Designing a nanobody against an anti-anti-sigma factor

The target is an anti-anti-sigma factor from Ilumatobacter, or possibly one domain of it. The site centres on its strand residues Glu77 and Arg79, with helical Arg72, loop residues Asn44 and Gly75, and the stretch from Gln98 to Pro101 around them.

Target sequence: MSPLGRIRERGDGTTVVDLDGDADLGALPTLHQLLTRAVDRATNVVLVDLDGLTVLDDAALGLVIGAAAAARRRGVELRLVCTEPRRRERLADTRLDQIVPVDDRTTH

Starting nanobody: QVQLVESGGGLVQAEGSLRLSCLVSGDTSNVFSMGWYRQAPGKQREFVARIWNDGETNYADSVRGRFTISKDNSKKTLYLQMGSLQPEDTAVYYCRLSKNRDYWGQGTQVTVSS

A model of the two together, with the target as the first chain:
Amino acid sequence: MSPLGRIRERGDGTTVVDLDGDADLGALPTLHQLLTRAVDRATNVVLVDLDGLTVLDDAALGLVIGAAAAARRRGVELRLVCTEPRRRERLADTRLDQIVPVDDRTTH
Amino acid sequence: QVQLVESGGGLVQAEGSLRLSCLVSGDTSNVFSMGWYRQAPGKQREFVARIWNDGETNYADSVRGRFTISKDNSKKTLYLQMGSLQPEDTAVYYCRLSKNRDYWGQGTQVTVSS
Repeated sequence: MSPLGRIRERGDGTTVVDLDGDADLGALPTLHQLLTRAVDRATNVVLVDLDGLTVLDDAALGLVIGAAAAARRRGVELRLVCTEPRRRERLADTRLDQIVPVDDRTTH
Repeated sequence: QVQLVESGGGLVQAEGSLRLSCLVSGDTSNVFSMGWYRQAPGKQREFVARIWNDGETNYADSVRGRFTISKDNSKKTLYLQMGSLQPEDTAVYYCRLSKNRDYWGQGTQVTVSS
């Protein structure tokens, strides 16, 4: 089974989810598992890095929103990383960036 | 743009109390949360407390019950009330504001002597 991404820990206590490839309908179970595991491991912040994705369907965005809510219940802040201008515009147009913070870099 | 300026740090004896302030200037629309972090010499910066925009709070285990985070939106000020201070609380304390990106203050030194 090809991984959609991986989870890594930064030295500052942040859990990072590096996504790669297509987050479409067929990838939803894998995406859900990655997000759930990352939220469960995090103590402070989860960064979900969208920059490696070629495809990001609306259903996958729904999973991200759900993960942010689950993180919040644990006192964890979930943030997105998105540097692609068109994708950032999509997130702004749908007002998702008012629900989940969107960073333009992974290097904080 | 947002700027954060911490104040209220200083030298205090063990078991003492201190209140830190963080004055926020600039555009405070769409803030998700604010918080306090600290960095002791030779250590990585660590989470201390967070207050979400709706008022819910979270604390690191090491400060729960001793520290209280609060905010005053009319004064654009975030507070950290620190009680029962110990030498291990000695650090530079930073204010953080979570918006479309992270904003950080320059820090204020807290030194707790025995």

All structures and outcomes here are computed, not measured, and may be mistaken. Numbering is sequential along each chain, with no antibody scheme. Every substitution is in the nanobody, and each mutant is made from and compared with the working design, the best so far.

1. Problem: Does alanine in place of Ser33 (CDR1), with glycine in place of Asp54 (CDR2), improve predicted recognition of the target? Solution: No; predicted recognition is about the same, and the starting nanobody remains the working design. Ser33 only grazes the target's Glu77, while Asp54 forms a salt bridge with its Arg72. Neither replacement keeps a steady contact. The bridge seems dispensable, perhaps because the nanobody's Glu56 also pairs with Arg72.

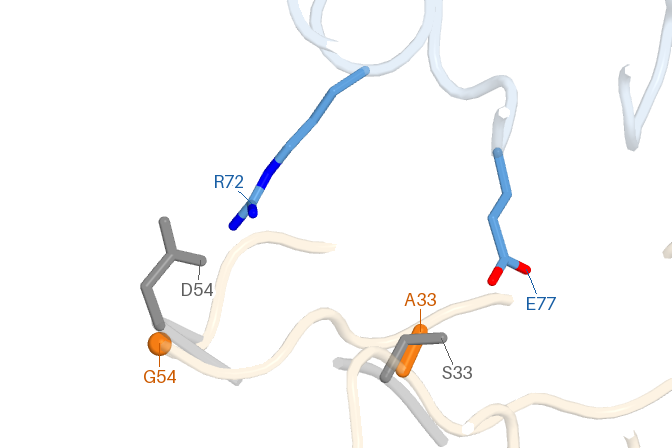
Alanine in place of Ser33 and glycine in place of Asp54 near Arg72 and Glu77, with old side chains gray, new ones orange and target residues blue. In every panel, a dashed line is a polar contact in that particular model; the description keeps to bonds found in a majority of the models.

2. Problem: With asparagine in place of Ser33 and tyrosine in place of Asn58 (CDR2), is the mutant predicted to hold on as well as before? Solution: Yes, and even better, so it becomes the working design. Asn33 reaches further than serine and hydrogen-bonds to the target's Glu77. Tyr58 keeps the contact with the target's Gly75 and adds packing and a backbone hydrogen bond at Arg74. Either substitution could account for the gain.

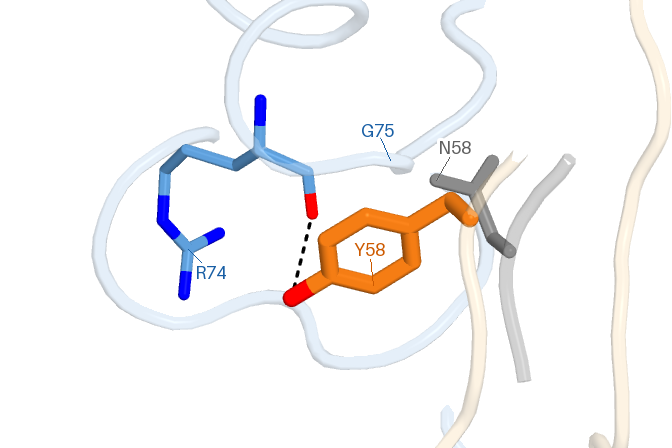
Tyrosine in place of Asn58, beside the target's Arg74 and Gly75.

3. Problem: Characterise the predicted binding outcome of arginine in place of Asn33 and histidine in place of Arg96 (CDR3). Solution: Greatly impaired binding is predicted, with no reliable placement on the target. Both original residues engage the target's Glu77, Asn33 by a hydrogen bond and Arg96 by a salt bridge. Histidine is shorter and mostly neutral, and an arginine at 33 may be too bulky to take over.

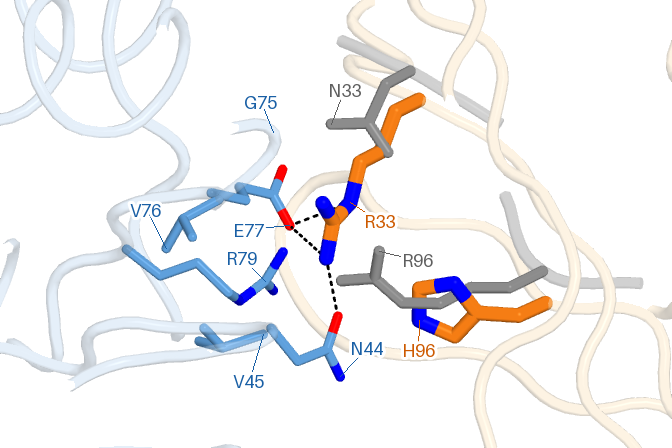
Arginine in place of Asn33 and histidine in place of Arg96, near the target's Glu77 and Arg79.

4. Problem: In the model, does histidine in place of Tyr58, with glycine in place of Ser98 (CDR3), tighten or loosen the complex? Solution: It greatly loosens the modelled complex, leaving the arrangement uncertain. Tyr58 lies against the target's Arg74 and Gly75, and Ser98 hydrogen-bonds to both its Glu77 and Arg79. Glycine lacks a hydroxyl and makes loops more flexible, a plausible cause, though histidine may contribute.

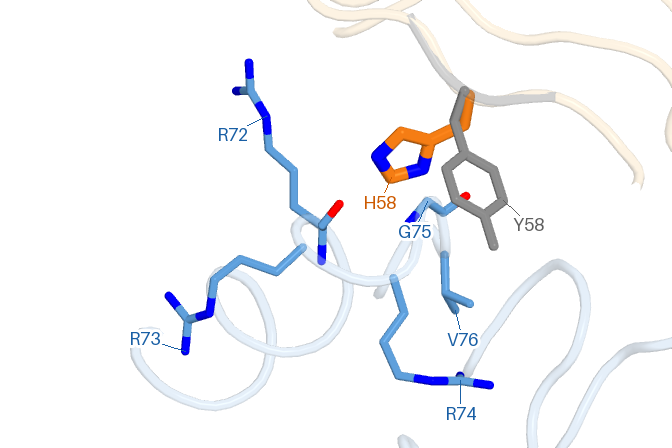
Histidine in place of Tyr58 near the target's Arg74 and Gly75, with the mutant laid onto the earlier pose.

5. Problem: Does glutamate in place of Arg96, with serine in place of Asp102 (CDR3), improve predicted recognition? Solution: No, predicted recognition worsens sharply, and no dependable complex emerges. Arg96 and Asp102 pair with the target's Glu77 and Arg79 respectively, though each also lies near a like charge. The mutant gives up both salt bridges and probably sets one acid against another at Glu77.

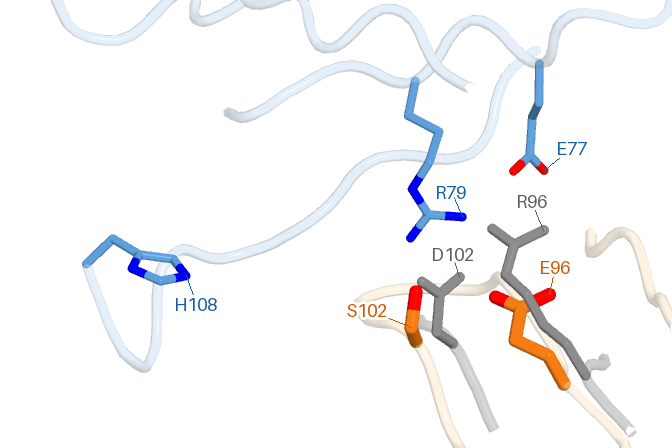
Glutamate in place of Arg96 and serine in place of Asp102, near the target's Glu77 and Arg79.

6. Problem: With valine in place of Phe32 (CDR1) and lysine in place of Ser98, is the mutant predicted to hold on as well as before? Solution: Yes, about as well, but it docks differently and is not adopted. Phe32 originally covers the target's Gln98, Ile99, Val100 and Pro101, while Ser98 links its Glu77 and Arg79. Now Val32 meets the target's Asp51 and Gly52, and Lys98 touches Gly52. The tie therefore does not show that the original site tolerates these substitutions.

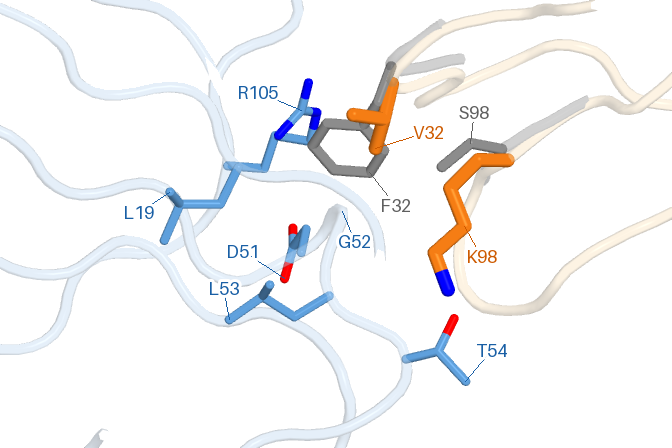
Valine in place of Phe32 and lysine in place of Ser98 near the target's Asp51 and Gly52, with the old binder laid onto the new pose.

7. Problem: Characterise the predicted binding outcome of tyrosine in place of Asn33 and aspartate in place of Trp52 (CDR2). Solution: Predicted binding is severely impaired, and the model cannot position the nanobody with confidence. Trp52 spreads its rings over the target's Arg72, Val76 and Glu77. Aspartate offers little surface and may repel Glu77, while tyrosine may not fit where Asn33 bonds to that residue.

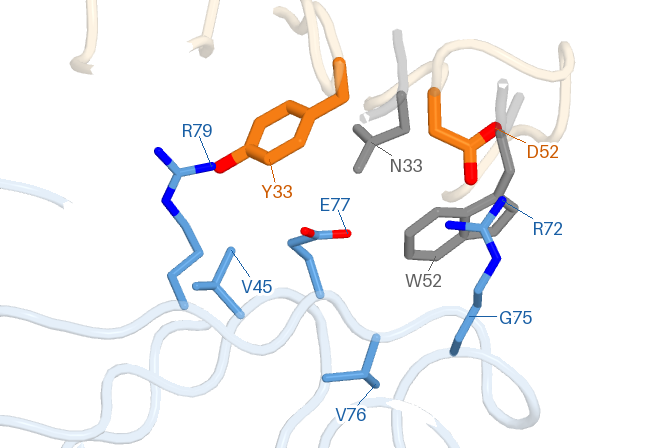
Tyrosine in place of Asn33 and aspartate in place of Trp52, near the target's Arg72, Val76 and Glu77.

8. Problem: In the model, does alanine in place of Ser98, with tyrosine in place of Lys99 (CDR3), tighten or loosen the complex? Solution: It loosens the modelled complex markedly, with no trustworthy docking. Lys99 bonds to the target's Arg79 through its backbone, which tyrosine could in principle also do. Suspicion thus falls on the lost Ser98 hydroxyl and its bonds to the target's Glu77 and Arg79, although the new ring might distort the loop.

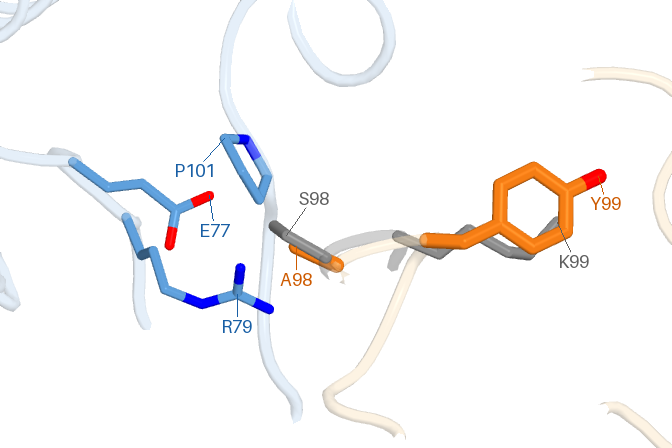
Alanine in place of Ser98 and tyrosine in place of Lys99 near the target's Glu77 and Arg79, with the mutant laid onto the earlier pose.

9. Problem: Does lysine in place of Asn33, with valine in place of Trp52, improve predicted recognition? Solution: No, predicted recognition is far worse, and the binding geometry is unresolved. Lysine's charge might seem to suit the target's Glu77, but its long chain may not fit where Asn33 does. Valine, though hydrophobic, is probably too small to replace tryptophan across the target's Arg72, Val76 and Glu77.

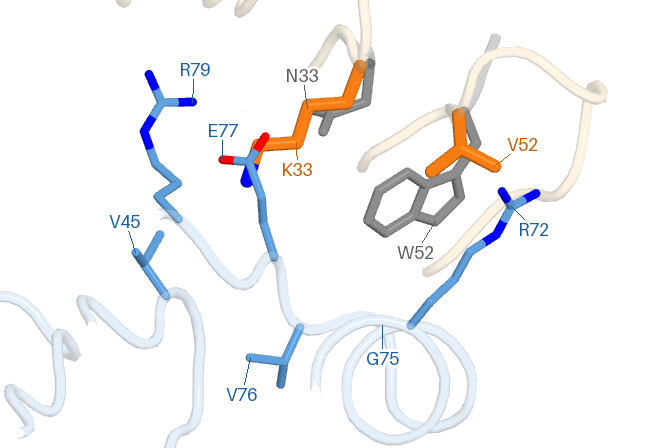
Lysine in place of Asn33 and valine in place of Trp52 near the target's Arg72, Val76 and Glu77, with the mutant laid onto the earlier pose.

10. Problem: With threonine in place of both Asn53 (CDR2) and Tyr58, is the mutant predicted to hold on as well as before? Solution: Yes, and even better, making it the working design. Position 53 has no steady target contact before or after. Thr58 rests on the target's Gly75 but gives up tyrosine's contacts with Arg74, which appear unnecessary. The contacts do not explain the gain.

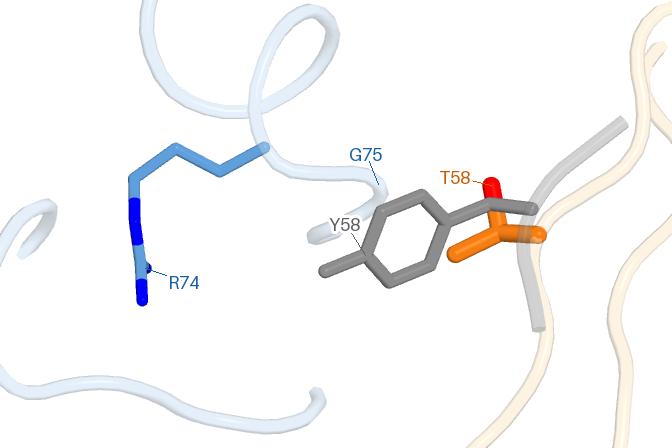
Threonine in place of Tyr58, beside the target's Arg74 and Gly75.

11. Problem: Characterise the predicted binding outcome of phenylalanine in place of Asn33 and isoleucine in place of Ser98. Solution: Heavily impaired binding is predicted, without a credible docked structure. Asn33 and Ser98 both hydrogen-bond to the target's Glu77, and Ser98 also to Arg79. Larger, nonpolar replacements probably crowd these charged groups while offering them no partners.

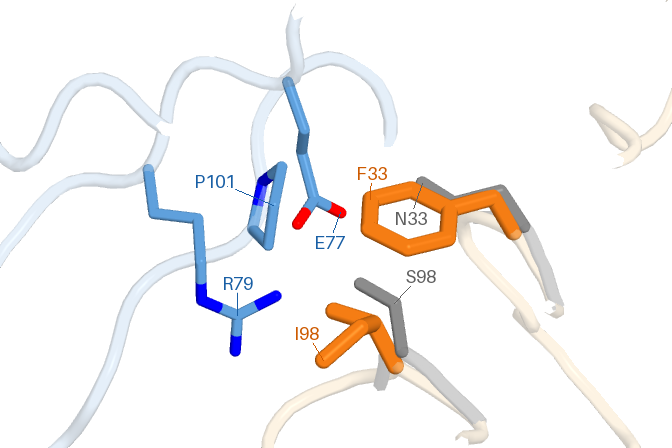
Phenylalanine in place of Asn33 and isoleucine in place of Ser98 near the target's Glu77 and Arg79, with the mutant laid onto the earlier pose.

12. Problem: In the model, does lysine in place of Phe32, with asparagine in place of Thr58, tighten or loosen the complex? Solution: It loosens the modelled complex, and the nanobody shifts. Lys32 forms a salt bridge with the target's Asp49, abandoning the Gln98 to Pro101 patch, and position 58 moves from the target's Gly75 to Pro3. Since the starting nanobody occupies the original site with Asn58, losing the phenylalanine is the likelier cause of the move.

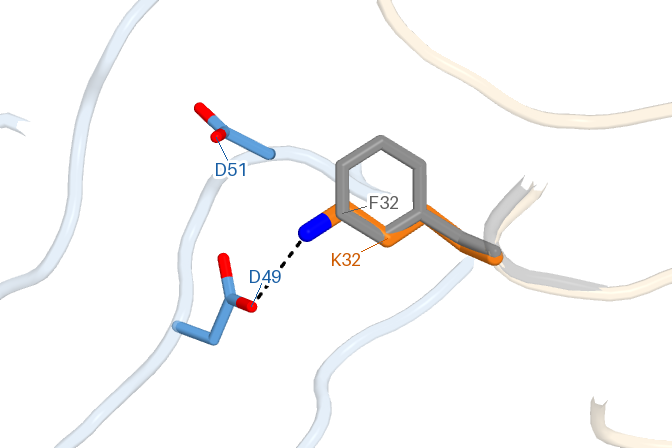
Lysine in place of Phe32 near the target's Asp49 and Asp51, with the old binder laid onto the new pose.

13. Problem: Does tyrosine in place of Phe32, with asparagine in place of Arg96, improve predicted recognition? Solution: No, predicted recognition drops steeply, and the placement becomes unreliable. Tyrosine keeps the ring that lies on the target's Gln98 to Pro101, adding only a hydroxyl. Short, neutral asparagine cannot reproduce Arg96's salt bridge to the target's Glu77, making it the stronger suspect, though the hydroxyl may also fit poorly.

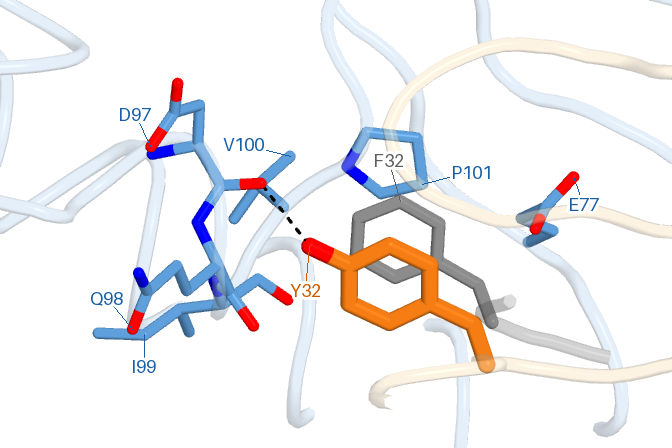
Tyrosine in place of Phe32, beside the target's Gln98, Ile99, Val100 and Pro101.

14. Problem: With tyrosine in place of Asp54 and asparagine in place of Arg101 (CDR3), is the mutant predicted to hold on as well as before? Solution: Yes, and even better, so it takes over as the working design. Tyr54 trades the salt bridge to the target's Arg72 for a glancing touch. Arg101 only brushes the target's Arg79 and Asp103, whereas Asn101 hydrogen-bonds with its Val102, Asp103 and Asp104, largely through backbone atoms. The nanobody's Asn100 also gains bonds to the target's backbone at Asp97 and Val102. This network probably drives the gain, though Tyr54 may contribute.

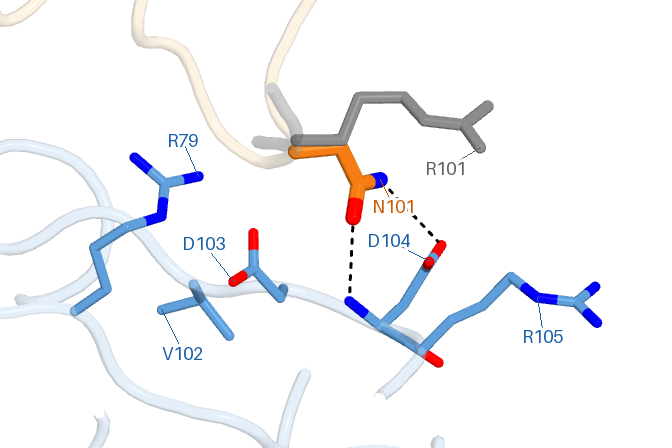
Asparagine in place of Arg101, beside the target's Val102, Asp103 and Asp104.

15. Problem: Characterise the predicted binding outcome of asparagine in place of Thr58 and arginine in place of Asn101. Solution: Predicted binding is greatly impaired. Asn58 still touches the target's Gly75, though the nanobody's Trp52 no longer does. Arg101 loses the bonds to the target's Val102, Asp103 and Asp104 and sits near its like-charged Arg105, and the bonds from the nanobody's Asn100 vanish too. This points to Asn101 as the network's support, without excluding a cost at 58.

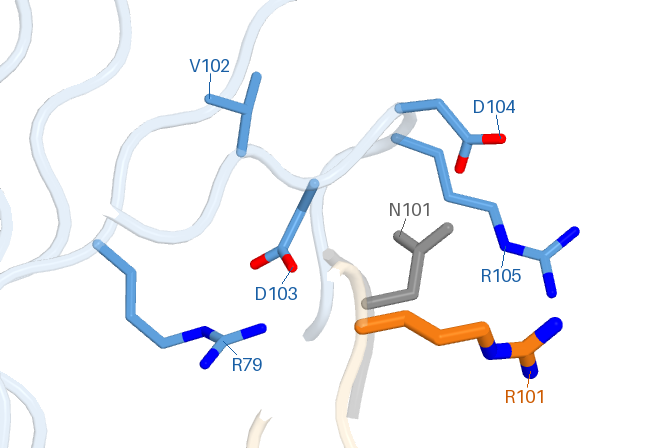
Arginine in place of Asn101, near the target's Asp103, Asp104 and Arg105.

16. Problem: In the model, does leucine in place of both Arg50 (CDR2) and Asn101 tighten or loosen the complex? Solution: It loosens the modelled complex drastically, leaving no convincing arrangement. Arg50 hydrogen-bonds to the target's Asn44 and the backbone of Gly75, while Asn101 engages its Val102 to Asp104. Leucine's side chain cannot hydrogen-bond, so both regions probably suffer.

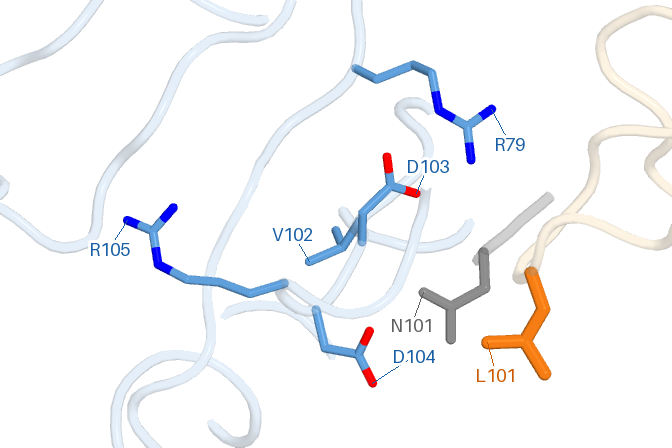
Leucine in place of Asn101, near the target's Val102, Asp103 and Asp104.

17. Problem: Does tyrosine in place of Asn33, with phenylalanine in place of Arg96, improve predicted recognition? Solution: No, predicted recognition is much worse, and the model settles on no reliable complex. The target's Glu77 loses both the Asn33 amide and the Arg96 charge. Two bulky, uncharged rings seem poor partners for this carboxylate.

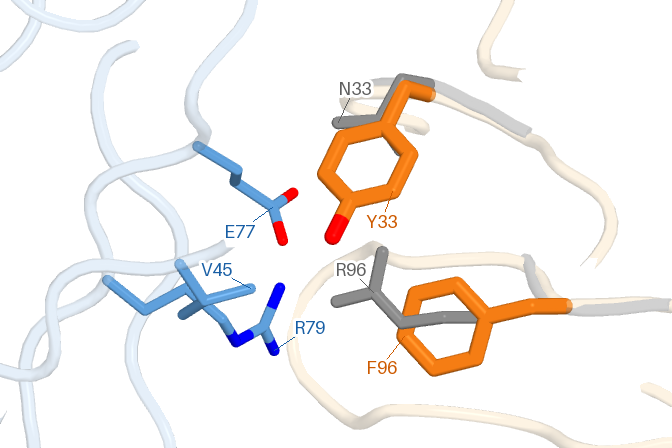
Tyrosine in place of Asn33 and phenylalanine in place of Arg96 near the target's Glu77 and Arg79, with the mutant laid onto the earlier pose.

The best design is mutant 14, which differs from the start by Asn33, Thr53, Tyr54, Thr58 and Asn101. It is predicted to bind far better than the starting nanobody, and its interface is modelled with confidence.

Final nanobody: QVQLVESGGGLVQAEGSLRLSCLVSGDTSNVFNMGWYRQAPGKQREFVARIWTYGETTYADSVRGRFTISKDNSKKTLYLQMGSLQPEDTAVYYCRLSKNNDYWGQGTQVTVSS

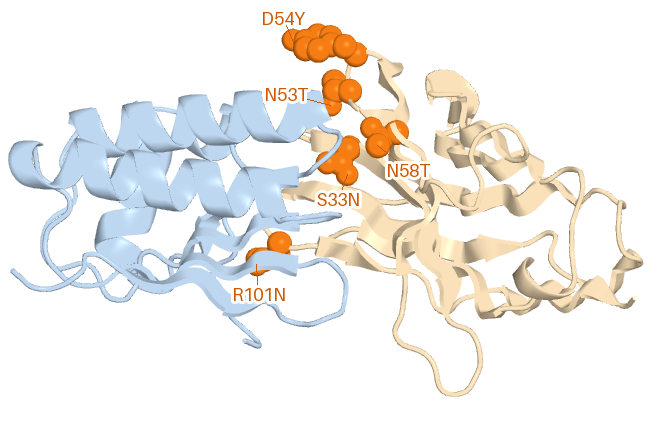
The final complex, with the target pale blue, the nanobody pale orange and side chains that differ from the start as orange spheres.

What does this target want from a binder? The predictions favor a polar centre around its Glu77 and Arg79, supplied by the nanobody's positively charged Arg96 and compact, hydrogen-bonding Asn33 and Ser98. They favor aromatic surfaces on the flanks, with Phe32 on the target's Gln98 to Pro101 and Trp52 across its Arg72 and Gly75 to Glu77. Asn100 and Asn101 in CDR3 extend the interface by bonding along the target's backbone, chiefly from Val102 to Asp104.

At the edges, the favored design keeps Arg50, Tyr37 and Phe47 against the target's Asn44, Glu56 paired with its Arg72, and a small threonine at 58 on its Gly75. Nanobody position 54 appears to need no charge.

The predictions disfavor bulky residues at 33, losing the charge at 96 or the hydroxyl at 98, shrinking Trp52, and arginine or leucine at 101. Both nonaromatic replacements of Phe32 accompany a change in docking. Because substitutions always come in pairs, each single-position preference remains an inference.